Side-chain edits in a minibinder against a Paracoccus PHB de-polymerase C-terminal domain-containing protein

A phenylalanine on a loop was the most distinctive residue of this site, with side chains from two binder helices gathered around it. It belonged to the target, a PHB de-polymerase C-terminal domain-containing protein from Paracoccus, and the binder was a 78-residue minibinder. Every structure and every effect on binding described here was computed, not measured.

Target sequence: MGESRTSFSSTGPAIPAGRHGRYVARVGFEISRTDDPALEVRERELAVSAFHVLLEFDCPAREARGTVVLPPPLSGVVSRIMRETVLALLPRYRVLVPDWINPRFIPLREGSFGLDANIAAIIGALRAAGPGAGLVALCQSGAPSLAAAAVMAAQGDPAAPAALALLGSPIDPRANPTSLSRHLAGSRPYHLQSLAITPVRHGYPGVGRLVYSADTQESVHATARFRRAFMPGWLSWTPFPDMGEIDRQVPLSDLCSIMVDVDARHFLENIDAVFRRRALATGGLIHDGITVDPGAIRGCALLTIEGIEDRIIAPGQTAAAHALCPRLPPERHLALRIEGCNHLALFGGEAFQTGVAPAIIAWLDRWVG

Starting binder: GDDGDDDDEKKHREFQLMLIFFFRFLKHIGEKLKNKKKHKKIVRKVTREVRKNPNNHDKIKDAVIETLEKVLKLIGEE

Folding the sequences together gives this model.
């Protein structure tokens, strides 16, 4: 059990020394080759928009079986959480990532980035990938990814994904509630806005933009480390997601070096839609004025992967997606639970390498290529 | 250096960083609270306790935890 909890320890995803996410528009992936030294990696920017850069990772030395879109979660450690998944896919697949730009660098006139914009970016990446692509979603990105697939299916979009894999995603948090899911479901909007949200300070292009700032995230994580040691009763006070095992296993200085701001609309809308309303599970999610219906999905093969020891997004929360897609025949459903796997181990380390990654690859090989 | 000295030095630096961000958190909360007077008294007390025992991490932790309990209570009153 302890070994799986150290997926971010000395052998997990690398955190760049001396880089501080709050001071840069994007924290890089630092990927130049796969485990096969003959496979050099080429990173390109396919498109730039106000809130994200559409990145391509490819290996010129091999012919890809297809393309996989890998949308990031809203968290400030995006490139590090996704790094091992990108590396696992690259021997066989071209990988597209809509890489979020740190909101403090986005002028206020560009508007805000919310759940609709997140879904739209995923759809845009799938359209850039072309027909037959895979979609692999980590944690928070699962709900907007399922929504994107549903919207595209309802529209008859030929770029709708051929396969979808959801890794530790809160599709229905009430399926197996955790301390985090109960806290977020019960959180008061006034308290979240008052305590979590602050305007970007002068000195950045995004001055005045409302964000869940990297500074506040750092303070919450640092304070939670005092709390864990001495204050079990303090748990009811914290209004913020805290990533659980990351907080306890990663040095604070390393964690702080990669945090970026999160747009306030994105942060608040995700808590409301996912944890308070359970909008996908209840049929209440609206995108561009239209009700999102996962039941419209017919041509996508759905894989869910959960860690048995995941205390952040507990088993059942991700697998709930299967019941939302009743038009898929049985062979297009697969729900896996990985032994010895907590939340972070879904994204890197030994359980990822021996269980999670092989399962994703097998599913993609079957349906994408 | 010695591995023991390096570990103690790393633990001390990590504790100092935790403490800096704790006071940043208190400042952040104080800017948001309505009862700024009670909050200011709470902050002054913990600042005094930290200065009094700058190398006693256990006493500082106790002061921090007491402070968090008071701040939580103050938030709940609003």
């Amino acid at each position: 059990m302890g070994e799986s909890r150290t997926s971010f320890s000395s052998t997990g995803p690398a955190i760049p020394a001396g880089r501080h996410g709050r001071y840069v528009a994007r924290v890089g992936f630092e990927i130049s080759r796969t485990d096969d030294p003959a496979l050099e990696v080429r990173e390109r920017e396919l498109a730039v928009s106000a809130f994200h850069v559409l990145l391509e990772f490819d290996c010129p030395a091999r012919e890809a079986r297809g393309t996989v879109v890998l949308p990031p979660p809203l968290s400030g450690v995006v490139s590090r959480i996704m790094r091992e998944t990108v590396l696992a896919l690259l021997p066989r697949y071209r990988v597209l990532v809509p890489d979020w730009i740190n909101p403090r660098f986005i002028p206020l006139r560009e508007g805000s980035f919310g759940l609709d914009a997140n879904i739209a970016a995923i759809i845009g990446a799938l359209r850039a990938a072309g027909p037959g692509a895979g979609l692999v979603a980590l944690c928070q990105s699962g709900a907007p990814s399922l929504a994107a697939a549903a919207v595209m299916a309802a529209q008859g979009d030929p770029a709708a994904p051929a396969a979808l894999a959801l890794l530790g995603s809160p599709i229905d948090p009430r399926a197996n509630p955790t301390s985090l899911s109960r806290h977020l479901a019960g959180s008061r909007p006034y308290h979240l806005q008052s305590l979590a949200i602050t305007p970007v300070r002068h000195g950045y292009p995004g001055v005045g933009r409302l964000v869940y700032s990297a500074d506040t995230q750092e303070s919450v994580h640092a304070t939670a480390r005092f709390r864990r040691a001495f204050m079990p009763g303090w748990l009811s006070w914290t209004p913020f997601p805290d990533m659980g095992e990351i907080d306890r296993q990663v040095p604070l200085s390393d964690l702080c070096s990669i945090m970026v701001d999160v747009d306030a609309r994105h942060f608040l809308e995700n808590i409301d839609a996912v944890f308070r309303r359970r909008a996908l599970a209840t049929g209440g999610l609206i995108h561009d004025g239209i009700t999102v219906d996962p039941g419209a999905i017919r041509g996508c093969a759905l894989l869910t992967i959960e860690g048995i020891e995941d205390r952040i997004i507990a088993p059942g929360q991700t697998a709930a997606a299967h019941a939302l897609c009743p038009r898929l025949p049985p062979e297009r459903h697969l729900a896996l639970r990985i032994e010895g796997c907590n939340h972070l181990a879904l994204f890197g380390g030994e359980a990822f390498q021996t269980g999670v990654a092989p399962a994703i690859i097998a599913w993609l090989d079957r349906w994408v290529g | 250096g010695d591995d023991g000295d390096d570990d103690d030095e790393k633990k001390h630096r990590e504790f100092q960083l935790m403490l800096i961000f704790f006071f940043r958190f208190l400042k952040h909360i104080g800017e948001k609270l309505k009862n700024k007077k009670k909050h200011k008294k709470i902050v002054r007390k913990v600042t005094r306790e930290v200065r009094k025992n700058p190398n006693n991490h256990d006493k500082i932790k106790d002061a921090v935890i007491e402070t968090l309990e008071k701040v939580l209570k103050l938030i709940g009153e609003e």

In the starting model, that phenylalanine, target F226, touched F15 and M18 of binder helix 1 and K61 and V64 of binder helix 3. Helix 1 ran from target P251 and L252, across the helical stretch from E218 to T223, to L195 and W237. Helix 3 also covered target M231 and W234. Each variant below was made from, and compared with, the best design up to that point, called the parent.

1. With F25→M and I65→M together, predicted affinity fell. In the parent, binder F25 lay against target S219, T223 and W237, while binder I65 only grazed target F226 and F230. The variant could not be placed reliably, so its contacts were unknown. Flexible methionines may have filled these spaces less well than ringed or branched side chains, but neither edit could be blamed alone. Both were dropped.

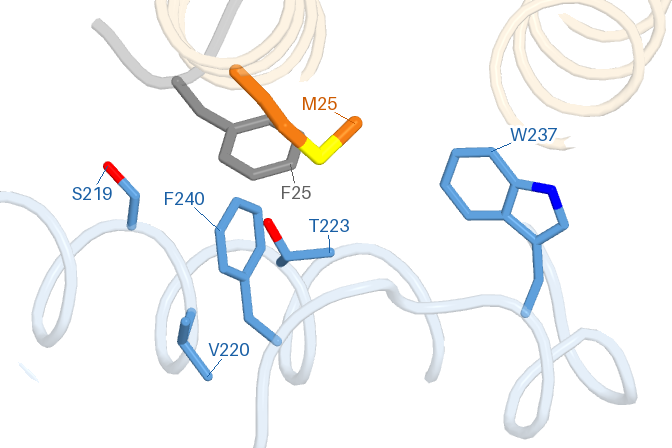
F25→M near target S219, V220, T223 and W237, with the old side chain in gray, the new one in orange and target residues in blue. These views use one predicted model apiece and draw its polar contacts as dashes; the discussion ignores those that don't recur across predictions.

2. The pair R24→P and I65→W was expected to hurt binding. Binder R24 had formed a salt bridge with target E218, despite the like charge of target R22 nearby, and the variant had no dependable bound position. Proline removes that charge and tends to disrupt a helix, while tryptophan may have crowded the target loop. Either could explain the loss, and the parent stayed.

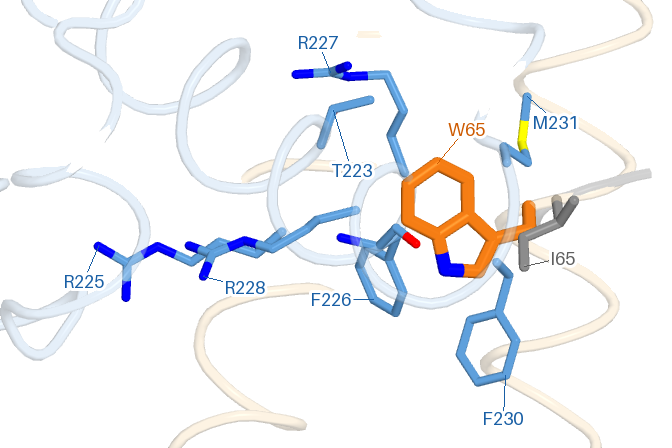
I65→W, with the variant laid onto the parent's pose, beside target F226, R227, R228, F230 and M231.

3. F21→L made the modelled interaction far stronger. Leucine kept the phenylalanine's packing against target E218, A222 and L252 and its backbone hydrogen bond to S219, giving up only C256. Elsewhere, binder E14 and R24 gained hydrogen bonds to the target backbone at S253 and D215 respectively, and binder F22 reached target F226. The smaller side chain probably let helix 1 settle better along its length. This variant became the parent.

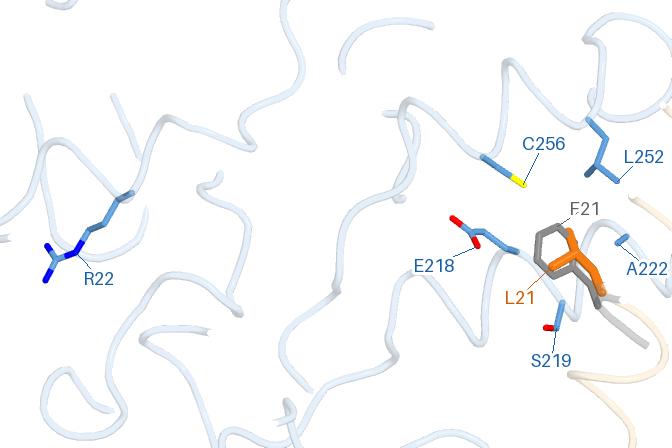
F21→L among target E218, S219, A222, L252 and C256.

4. K61→N left predicted affinity about level. Asparagine touched target F226, as lysine had, and added a hydrogen bond to its backbone. However, binder E14 lost its hydrogen bonds to target S253, and binder F25 lost contact with target T223. The gain and losses may have cancelled, and the parent was retained.

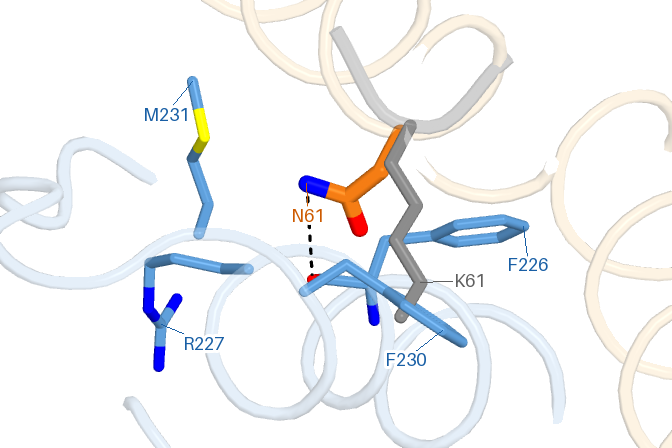
K61→N, with the parent laid onto the variant's pose, near target F226, R227, F230 and M231.

5. The predicted effect of E14→K was strongly negative. Binder E14 had rested against target P251 and L252, hydrogen bonding to the backbone of L252 and S253 and to the S253 side chain. No trustworthy complex emerged with lysine. A carboxylate can accept hydrogen bonds from backbone amides and a lysine side chain cannot, so the edit probably removed an anchor, and it may also have introduced repulsion from target R225. E14 stayed.

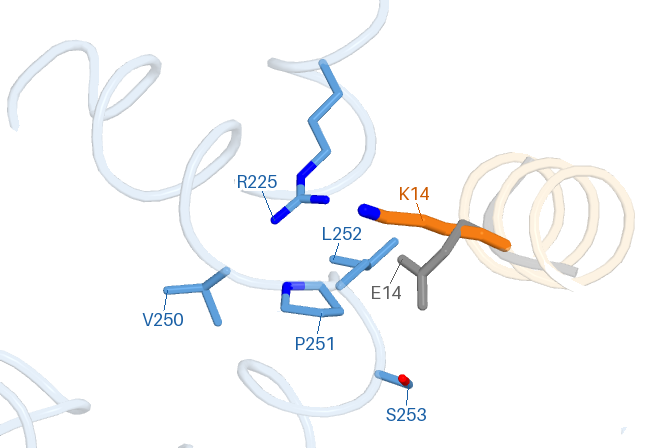
E14→K, with the variant laid onto the parent's pose, beside target R225, P251, L252 and S253.

6. After M18→D, predicted affinity fell steeply. Binder M18 had been tucked against target R225, F226 and L252, whereas the variant's placement was too uncertain to interpret. A nearby arginine might seem to invite an acid, but aspartate is short and costly to shield from water, and it probably suited these largely nonpolar surroundings poorly. The edit was discarded.

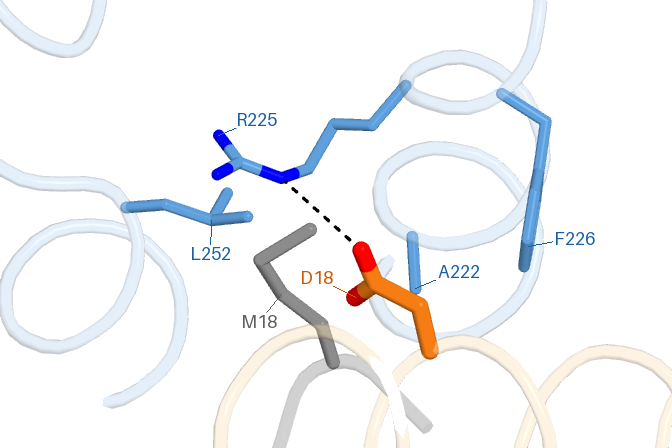
M18→D near target A222, R225, F226 and L252.

7. Combining M18→Q with F25→L was expected to help binding. Binder Q18 kept the methionine's contacts with target R225, F226 and L252 and added A222. Binder L25 still met target S219 and T223, though no longer V220. Binder L19 gained target F226, binder I65 shifted from target R228 to R227, and binder E14 lost its hydrogen bonds to target S253. Glutamine is uncharged and close to methionine in length, and leucine remains hydrophobic, which may explain why both fitted, although their contributions could not be separated. Both passed into the new parent.

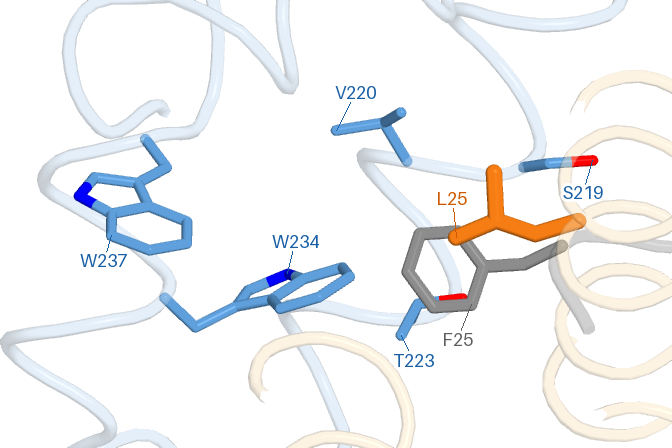
F25→L beside target S219, V220, T223, W234 and W237.

8. K61→R made little difference to the modelled interaction. Arginine lay against target F226 just as lysine had, and binder L72 picked up a contact with target L192. Exchanging one long, positive side chain for another apparently preserved the local chemistry. The edit was not carried forward.

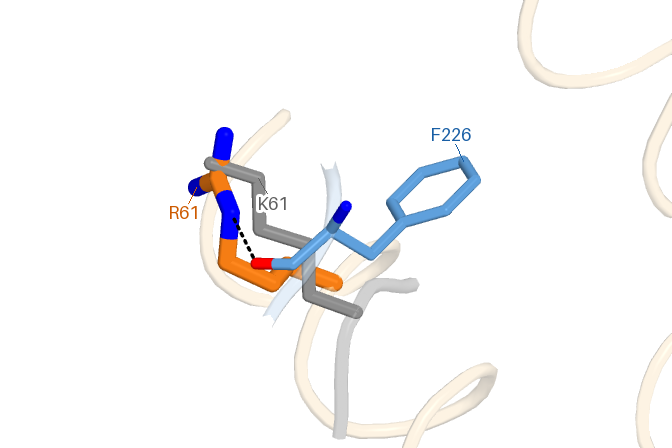
K61→R next to target F226.

9. With K32→R and L72→F, predicted affinity held roughly steady. Binder R32 still touched target L195 but hydrogen bonded to T198 instead of the I197 backbone. Binder F72 kept target G233 and exchanged W234 for H183 and L192, while binder L25 gained target W234. These looked like trades between contacts of similar worth, and the parent remained.

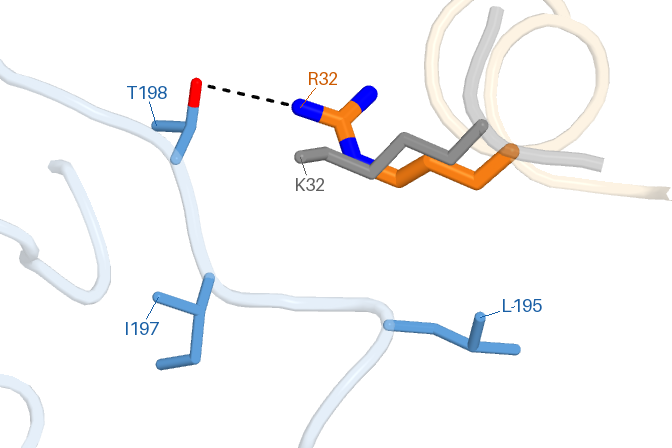
K32→R near target L195, I197 and T198.

10. L21→F together with F22→W made the modelled interaction far weaker. Binder L21 had fitted against target E218, S219 and A222, and binder F22 against target F226, but the variant found no convincing position. Restoring F21 reversed the favorable edit of variant 3, making it a likely contributor. The bulkier W22 was never tested alone, so its share was unknown. Neither edit was kept.

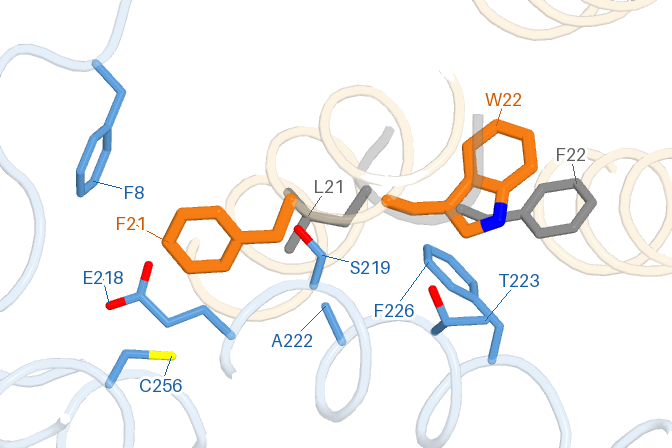
L21→F and F22→W near target E218, S219, A222, T223, F226 and C256.

11. When I20→R was paired with K61→N, predicted affinity rose. Binder position 20 made no lasting target contact as either residue. Binder N61 kept target F226 and added packing and a hydrogen bond to the backbone at R227. Binder I65 lost target R227, while binder E14 recovered its hydrogen bonds to target S253. K61→N alone had been neutral in an earlier parent, so the gain could have come from R20, the changed background or the combination. The contacts did not settle which. This variant became the parent.

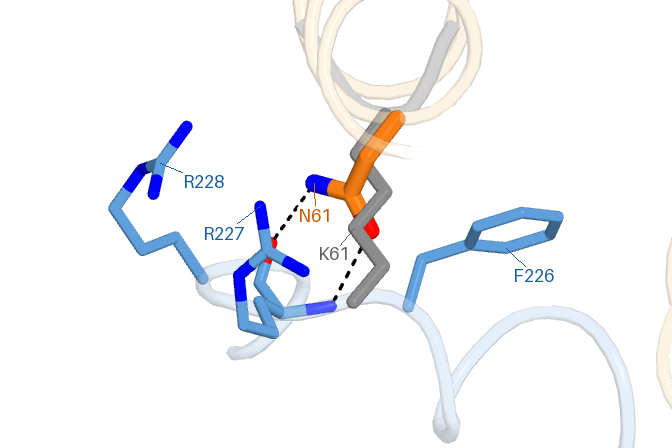
K61→N beside target F226, R227 and R228.

12. Q18→W was expected to hurt binding badly. Tryptophan kept the glutamine's hydrogen bond to the target A222 backbone and its packing against A222 and F226, but lost L252. Binder F15 and F22 both came away from target F226, and binder K32 stopped packing against target L195. A new salt bridge from binder R24 to target D215 did not compensate. The large ring probably disturbed the fit of its neighbors, and Q18 was retained.

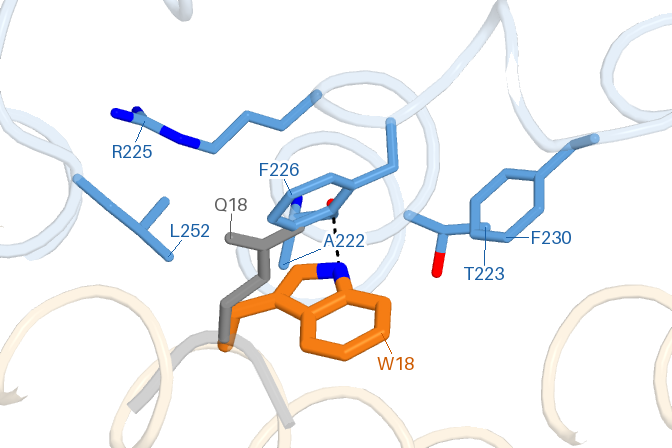
Q18→W among target A222, T223, R225, F226 and L252.

13. The predicted effect of H28→F was about neutral. Binder H28 had touched target W237 and hydrogen bonded to the L195 backbone. Phenylalanine gave up that bond, kept W237 and added target A196, T198 and T216. Binder L68 also gained contact with target A229 and a backbone hydrogen bond to W234. The extra contacts may only have repaid the lost bond, and the parent stood.

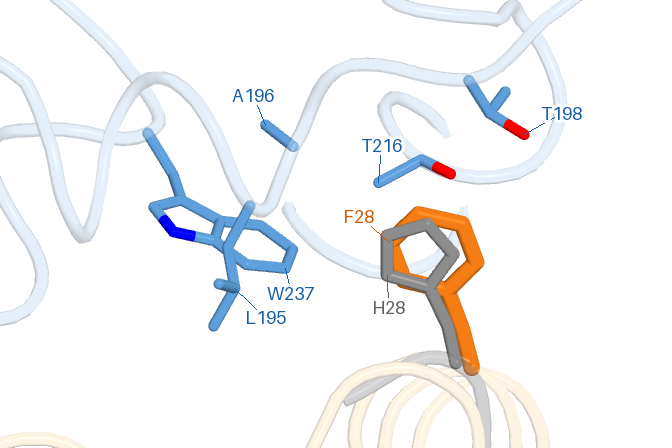
H28→F near target L195, A196, T198, T216 and W237.

The best design overall was variant 11, which carried M18→Q, I20→R, F21→L, F25→L and K61→N. Its interface was modelled with confidence, and its predicted binding was far stronger than that of the start.

Final binder: GDDGDDDDEKKHREFQLQLRLFFRLLKHIGEKLKNKKKHKKIVRKVTREVRKNPNNHDKINDAVIETLEKVLKLIGEE

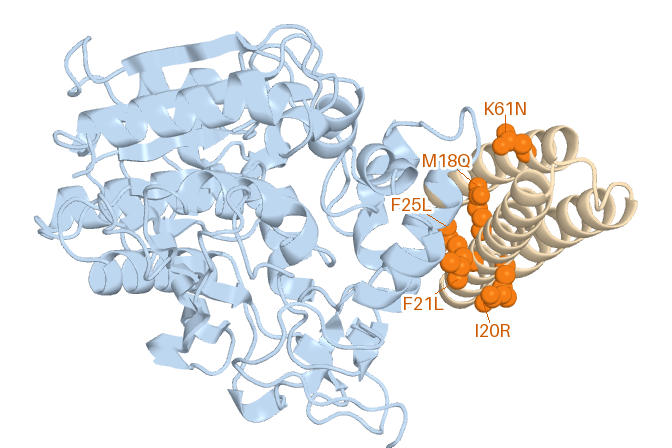
The whole final complex, with the target in pale blue, the binder in pale orange and side chains that differ from the start as orange spheres.

Against this target, the predictions favored a closely seated helix 1 with moderately sized side chains at its center. The clearest preferences were leucine over phenylalanine at binder position 21, facing target A222, and glutamate at 14, accepting hydrogen bonds at target L252 and S253. Position 18 suited a slender, uncharged glutamine or methionine. Leucine at 25, arginine at 20 and asparagine at 61 were favored only as parts of pairs. Binder F15, F22, N61 and V64 surrounded target F226, binder R24 paired with target E218, and hydrophobic binder L25, I29, L68 and L72 covered the patch around target W234 and W237. Binder positions 28, 32, 61 and 72 tolerated the alternatives tried. The predictions argued against lysine at 14, aspartate or tryptophan at 18 and phenylalanine at 21, and, on paired evidence alone, against proline at 24, methionine at 25 or 65 and tryptophan at 22 or 65.